Client: The target is a bacterial cytidine deaminase, with this sequence: MLEAARAALENAYSPYSSIRVAAAVLTGSGQIYAGCNIENSSYSLTICAERSCLFHALVHGEREFKAMAIITDSEQVTSPCGACRQVLAEFAPQMPIIFANPQGERLFSVDQLLPAQFTLQK

The starting nanobody, numbered sequentially like the target, is: QVKLQESGGGLVQPGESLTLSCAVSVRLSDFVLVGWYRQAPGKQREMVASIILEEAMDYLDSVKGRFTVSRDNTKNTVKLQMNSLKPEDTAIYYCNAKGLRDGESYEYWGQGTQVTVSS

Backbone model:
Amino acid sequence: MLEAARAALENAYSPYSSIRVAAAVLTGSGQIYAGCNIENSSYSLTICAERSCLFHALVHGEREFKAMAIITDSEQVTSPCGACRQVLAEFAPQMPIIFANPQGERLFSVDQLLPAQFTLQK
Amino acid sequence: QVKLQESGGGLVQPGESLTLSCAVSVRLSDFVLVGWYRQAPGKQREMVASIILEEAMDYLDSVKGRFTVSRDNTKNTVKLQMNSLKPEDTAIYYCNAKGLRDGESYEYWGQGTQVTVSS
Repeated sequence: MLEAARAALENAYSPYSSIRVAAAVLTGSGQIYAGCNIENSSYSLTICAERSCLFHALVHGEREFKAMAIITDSEQVTSPCGACRQVLAEFAPQMPIIFANPQGERLFSVDQLLPAQFTLQK
Repeated sequence: QVKLQESGGGLVQPGESLTLSCAVSVRLSDFVLVGWYRQAPGKQREMVASIILEEAMDYLDSVKGRFTVSRDNTKNTVKLQMNSLKPEDTAIYYCNAKGLRDGESYEYWGQGTQVTVSS
């Protein structure tokens, strides 16, 4: 997983922040999908590594997720952003997340990162 | 209380092998991320090998192909097989285990075991 994320990190598009983030997800089928951050000059259009990674797996029909590893070369980034937490919670609320930066690896669950998740009942 | 105890360190010649073992005092299957870190004098601690959910292994590039990490949930042990040892592998090796309980993360470290590869 971390090897796949490290490979994807080289493809991050971050001309505005200079912060590179990549992610890899292990799916229920045993497959690994990777993603990286893709920034936009209109920051609201930026796609984070976690979302690009998850969407990569979803497009291939994956619906079960075992763990996500997130890697960055920036000491400033210590956890996923709020928008990414909501997107991850939609599909994998109990998935463990391994977050790695130059100082080490940390473990979170999606539930831990987004308590009282926004939901819509039908 | 939860205890991680490393063993198997020692002094060896270049090219020799060592097996490090980490005994965990509770169920190892309760942990999501287990592995080995090392710290050489004057350097920062670095991840050497890790296992996520018994399914995904990851290795420091300089040890790939030489080191193998494994976990045995029946015996509650984590092992690091170190082959083709080099002087640059000299360090204190630490066992680490990270888990989730009721949505909160927790981790434990061992005390470390010295590995010395003569130059």

Consultant: Every structure and binding outcome here is a computer prediction, not a measurement.

Client: The first swap is A to V at position 56, in the binder's CDR2, where alanine rests against the target's M1. Could you tell me whether this variant loses or gains affinity relative to the starting design?

Consultant: It is predicted to gain affinity, and becomes the baseline. Valine keeps the target's M1 and also reaches its L26 and I32, so the branched side chain probably fills a hydrophobic patch that alanine leaves open.

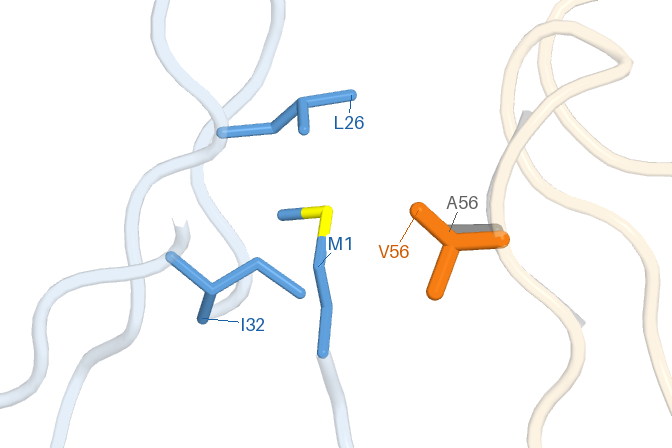
A to V at position 56 beside target M1, L26 and I32, with the old side chain gray, the new one orange and target residues blue. Each close-up shows one of several predicted models, with close polar atoms joined by dashes; a bond that most other predictions lack is treated as absent in the text.

Client: Next come M to I at position 57 in CDR2, and D to R at 102 and G to Y at 103 in CDR3. Only the glycine meets the target, grazing S109 and Q112. Gain, loss or no change?

Consultant: A large predicted loss. All three new side chains merely skim the target, and the binder's framework Y37 loses its hydrogen bond to target E105. The swaps seem to add little while disturbing existing contacts.

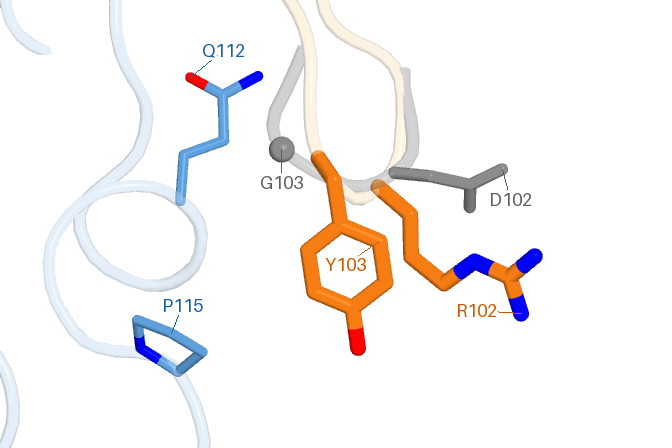
G to Y at 103 and D to R at 102 near target Q112 and P115, with the old binder laid onto the new pose.

Client: Take L to N at position 33 in CDR1, D to V at 58 and G to Y at 99. L33 and G99 brush the target's I98 and L107 respectively, while D58 hydrogen-bonds to the backbone of its M1, L2 and E3. Explain whether this variant gains or loses affinity.

Consultant: It loses heavily in the prediction, with no reliable binding arrangement. Valine's side chain cannot make aspartate's hydrogen bonds, which may matter, but the three swaps can't be separated.

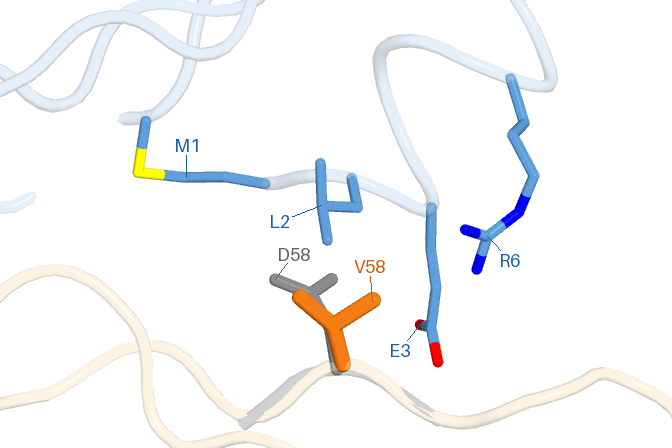
D to V at 58 near target M1, L2, E3 and R6, with the variant laid onto the earlier pose.

Client: The binder's L100 lies against the target's P96, L107, F108 and S109. What does L to W at position 100 do to affinity?

Consultant: It sharply reduces predicted affinity, and the binder finds no convincing placement. Leucine suits this largely hydrophobic surface, and the bulkier ring may not fit with the loops as they stand.

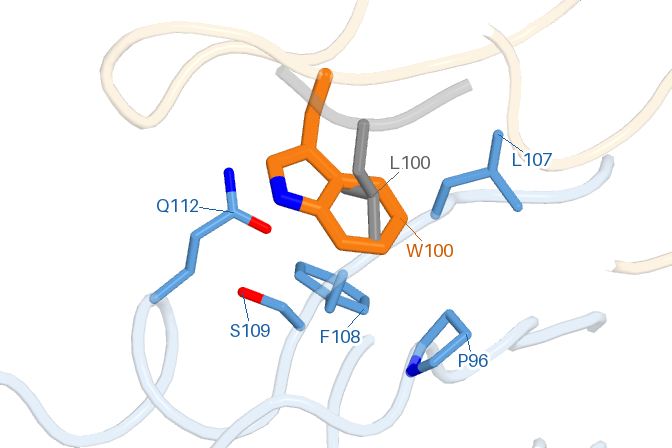
L to W at 100 with target P96, L107, F108, S109 and Q112.

Client: Consider V to M at position 56, D to N at 58 and L to N at 100. V56 and D58 hold the region around target M1, and L100 covers the patch around target L107. Would this variant bind less well than the baseline?

Consultant: Yes, far less well, by prediction. M56 no longer reaches target I32, and N58 trades the backbone bonds for hydrogen bonds to target R6 and E105. N100 bonds to target S109 and Q112 but abandons the hydrophobic patch. The new polar contacts apparently don't repay what is lost.

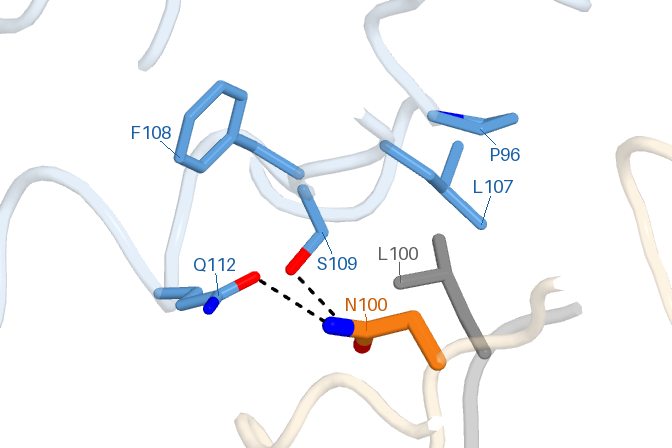
L to N at 100 with target P96, L107, F108, S109 and Q112.

Client: Now G to T at position 99 and L to D at 100, where glycine grazes target L107 and leucine covers the patch around it. Could you tell me whether affinity is lost or gained?

Consultant: Much is lost in the prediction, and no dependable complex emerges. Burying a charge against proline and leucine is usually costly, though threonine may contribute too.

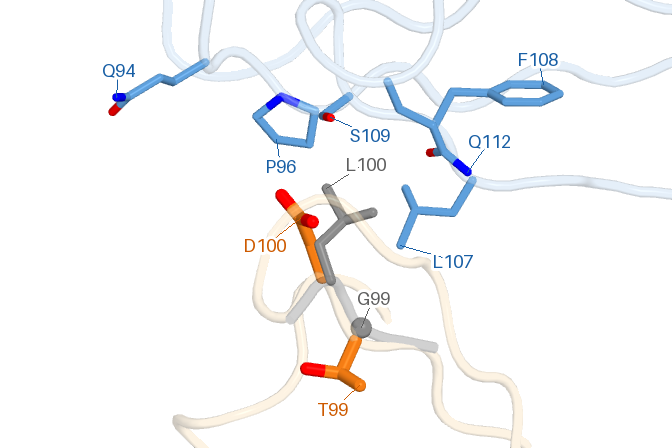
L to D at 100 and G to T at 99 near target P96, L107 and F108, with the variant laid onto the earlier pose.

Client: The binder's E55, in CDR2, forms a salt bridge with target K66. Gain, loss or no change from E to Y at position 55?

Consultant: A large predicted loss, with no clear binding mode. Tyrosine cannot make that salt bridge, which may be an important anchor in this baseline's pose.

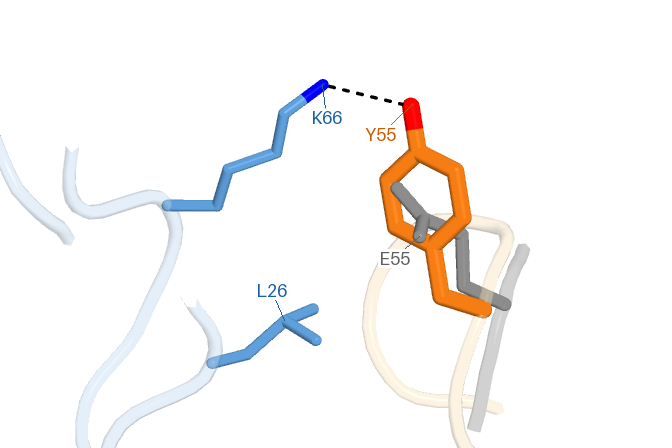
E to Y at 55 with target L26 and K66.

Client: Take S to R at position 50, D to P at 58 and S to Y at 105. S50 brushes target L2, D58 binds the target's N-terminal backbone, and S105 hydrogen-bonds to the backbone of target L107. Explain whether affinity is gained or lost.

Consultant: Predicted affinity falls steeply, and the binder's placement is uncertain. Proline removes a hydrogen-bonding side chain and constrains the backbone, while both serines give way to bulky residues. Any of these could be responsible.

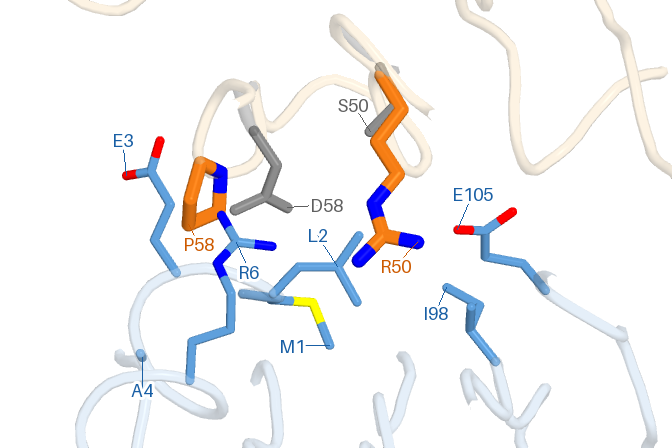
D to P at 58 and S to R at 50 near target M1, L2, R6 and E105, with the variant laid onto the earlier pose.

Client: In CDR3, K98 lightly contacts the target's E105 and L107, L100 covers the hydrophobic patch, and G103 skims target S109 and Q112. What do K to V at position 98, L to V at 100 and G to H at 103 do to affinity?

Consultant: They greatly reduce it in the prediction, leaving no trustworthy pose. Valine may be too short to span the patch, but the loop also loses a positive charge and a flexible glycine.

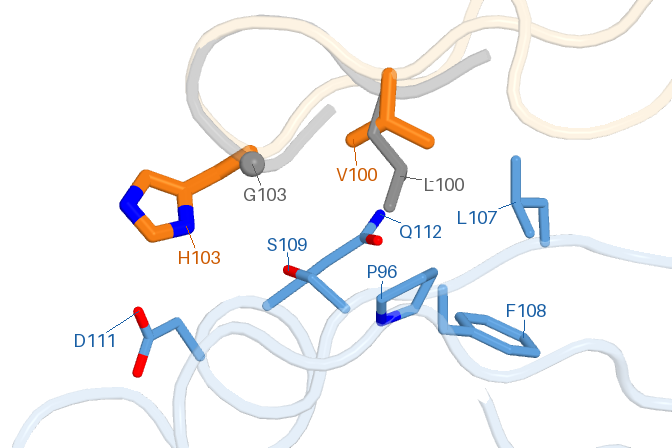
L to V at 100 and G to H at 103 near target P96, L107, S109 and Q112, with the variant laid onto the earlier pose.

Client: The binder's L53, in CDR2, sits against target K66 and A67. With L to F at position 53, would it bind less well?

Consultant: Yes, it is expected to bind far less well, and has no settled position on the target. The rigid ring may be hard to accommodate in this pose.

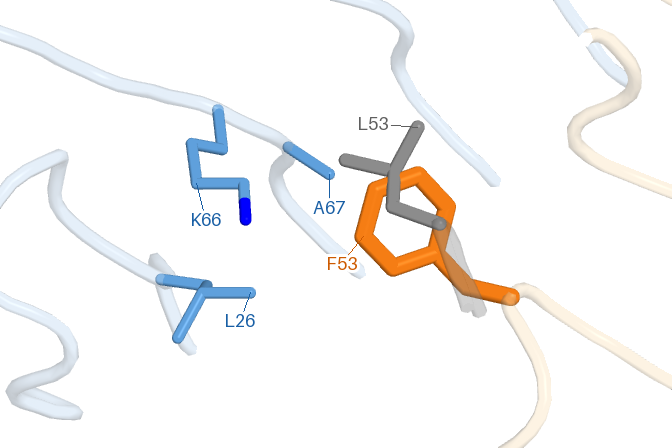
L to F at 53 with target L26, K66 and A67.

Client: Now L to F at position 53 comes with M to Y at 57 and Y to W at 59. L53 meets target K66 and A67, M57 has no lasting contact, and Y59 makes backbone hydrogen bonds involving target E3 and R6. Could you tell me whether this variant loses or gains affinity?

Consultant: It gains predicted affinity and becomes the baseline. The pose shifts, and Y57 pairs its backbone with the target's M1 and L2, lies against both and I98, and hydrogen-bonds to E105. F53 keeps leucine's partners, W59 makes no steady contact, and the binder's E55 now rests on target L26. Since F53 fares poorly alone, its companions evidently change the setting. Y57 looks the likeliest contributor, but it isn't isolated.

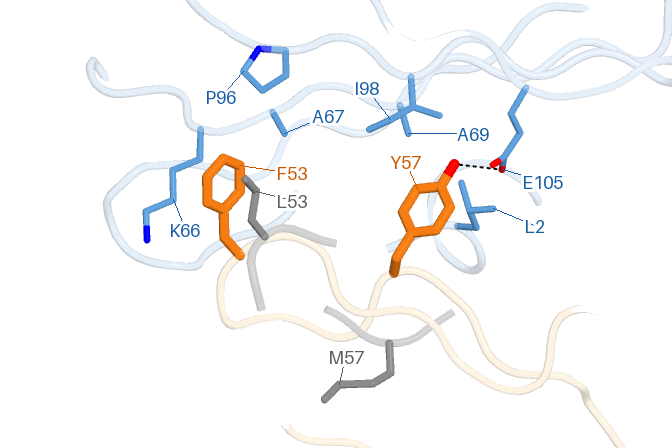
M to Y at 57 and L to F at 53 with target L2, K66, A67, I98 and E105.

Client: With E55 against target L26 and L100 still on its patch, take E to Y at position 55 and L to W at 100. Gain, loss or no change?

Consultant: A predicted loss. Y55 touches target L26 and G30. W100 touches target S109 and hydrogen-bonds to Q112, but leaves P96, L107 and F108. Uncovering that patch probably outweighs the additions.

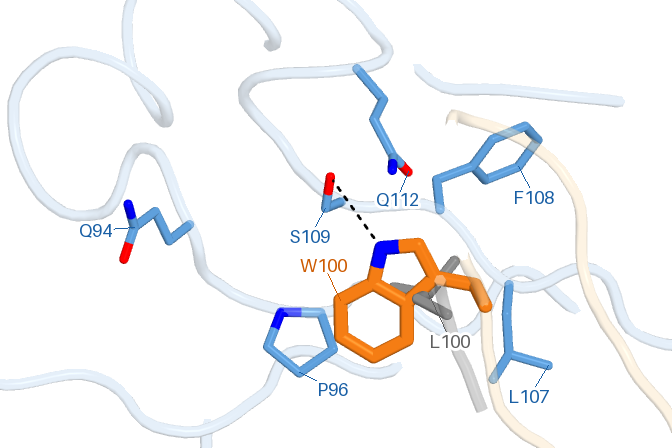
L to W at 100 with target P96, L107, F108, S109 and Q112.

Client: Next is G to L at position 99 with L to W at 100. G99 only brushes target L107, and L100 covers the patch. Explain whether this variant gains or loses affinity.

Consultant: It gains affinity in the prediction, and both swaps join the baseline. W100 now covers all of leucine's partners, adds target I98 and hydrogen-bonds to the backbone of target F108. The binder's K98 also forms a salt bridge with target E105. L99 has no steady target contact, so it may instead shape the loop to seat the ring.

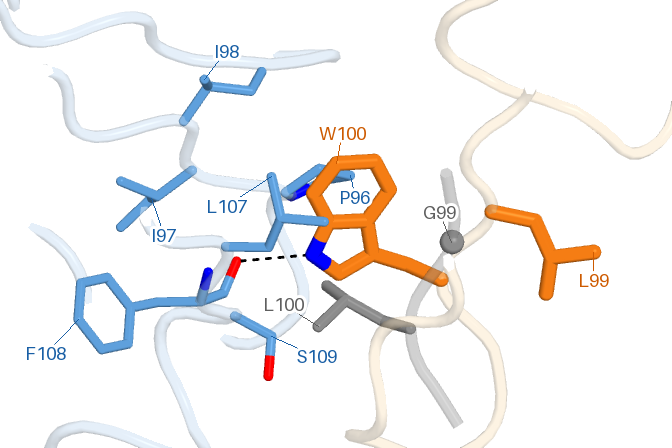
L to W at 100 and G to L at 99 with target P96, I98, L107, F108 and S109.

Client: The binder's V32, in CDR1, rests on target P96, E55 rests on target L26, and W59 has no regular partner. What do V to I at position 32, E to Y at 55 and W to Y at 59 do to affinity?

Consultant: They raise predicted affinity, and all three carry forward. Y55 lies across target L26 and G30, while the binder's I32 and Y59 only graze target P96 and R6 respectively. Glutamate has no salt bridge to lose in this pose, which may be why tyrosine is now acceptable. The contacts don't settle which swap brings the gain.

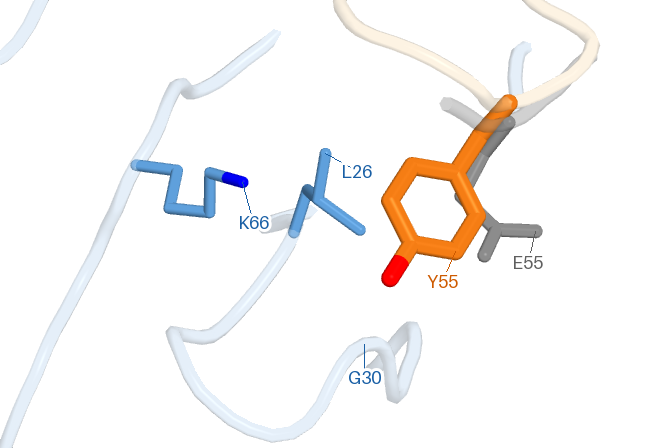
E to Y at 55 with target L26, G30 and K66.

Client: Consider Y to N at position 57, W to L at 100 and G to L at 103. Y57 holds the target's M1, L2 and A69, W100 fills the patch, and G103 makes a backbone hydrogen bond with target S109. Would this variant bind less well?

Consultant: Yes, much less well, as modelled. N57 keeps target L2 and bonds to E105, but loses M1 and A69. L100 gives up target I98 and the bond to F108, while L103 meets target D111 and Q112. Removing both aromatic rings probably weakens both anchoring regions.

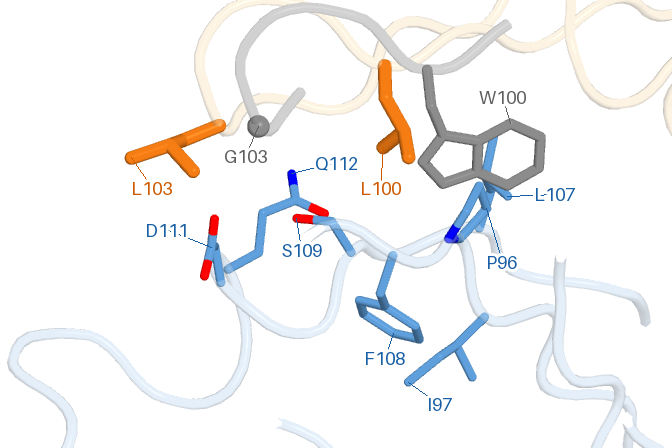
W to L at 100 and G to L at 103 with target P96, L107, F108, D111 and Q112.

Client: Now D to P at position 58 and S to E at 105. D58 contacts target L2 and forms a salt bridge with R6, and S105 rests on target L107. Could you tell me whether affinity is lost or gained?

Consultant: A great deal is predicted to be lost, with no credible docking. Proline cannot make the salt bridge, and glutamate puts charge beside a hydrophobic residue. Either could explain it.

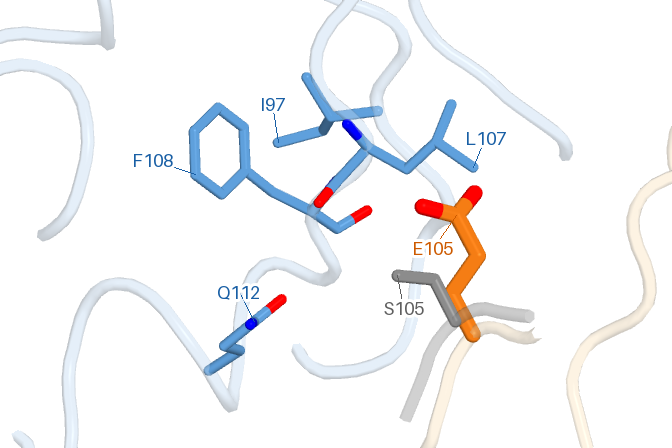
S to E at 105 near target I97, L107, F108 and Q112, with the variant laid onto the earlier pose.

Client: W100 lies against the target's P96, I98, L107 and S109 and bonds to its F108 backbone. Gain, loss or no change from W to M at position 100?

Consultant: A large predicted loss, without a well-defined complex. Methionine is hydrophobic but lacks the broad ring and its hydrogen-bond donor, so hydrophobicity alone seems insufficient.

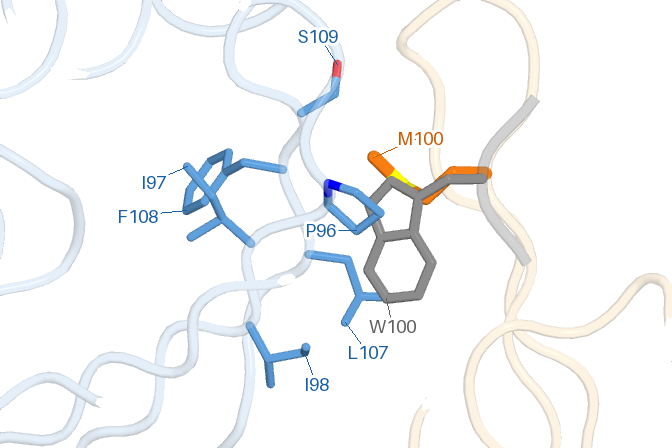
W to M at 100 with target P96, I98, L107, F108 and S109.

Client: Which design comes out best overall?

Consultant: The baseline carrying I32, F53, Y55, V56, Y57, L99 and W100, with position 59 back at tyrosine. It is predicted to bind far better than the start, with a confidently modelled interface. Its sequence is: QVKLQESGGGLVQPGESLTLSCAVSVRLSDFILVGWYRQAPGKQREMVASIIFEYVYDYLDSVKGRFTVSRDNTKNTVKLQMNSLKPEDTAIYYCNAKLWRDGESYEYWGQGTQVTVSS

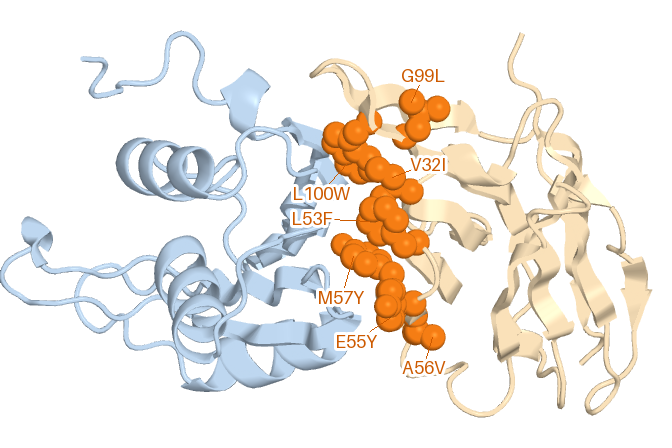
The whole final complex, with the target pale blue, the binder pale orange and side chains that differ from the start as orange spheres.

Client: What does this target want from a binder?

Consultant: The predictions favor two largely hydrophobic anchors. In CDR2, V56 and Y57 pair with the target's N-terminal backbone, Y57 covers its M1, L2 and A69, and aromatics at 53 and 55 cover its L26. In CDR3, position 100 fills the patch around target P96 and L107, with leucine or, preferably, tryptophan accompanied by L99.

Around these, they favor keeping the polar partners: binder D58 with target R6, binder K64 with target E3, and binder Y37 and K98 with target E105. They disfavor variants with small or polar residues at 100, methionine there, or replacements for D58 or S105, though most of that evidence comes from combined swaps. Finally, avoid adding large rings without regard to their neighbors: F53, Y55 and W100 each fare poorly alone and are favored only in combination.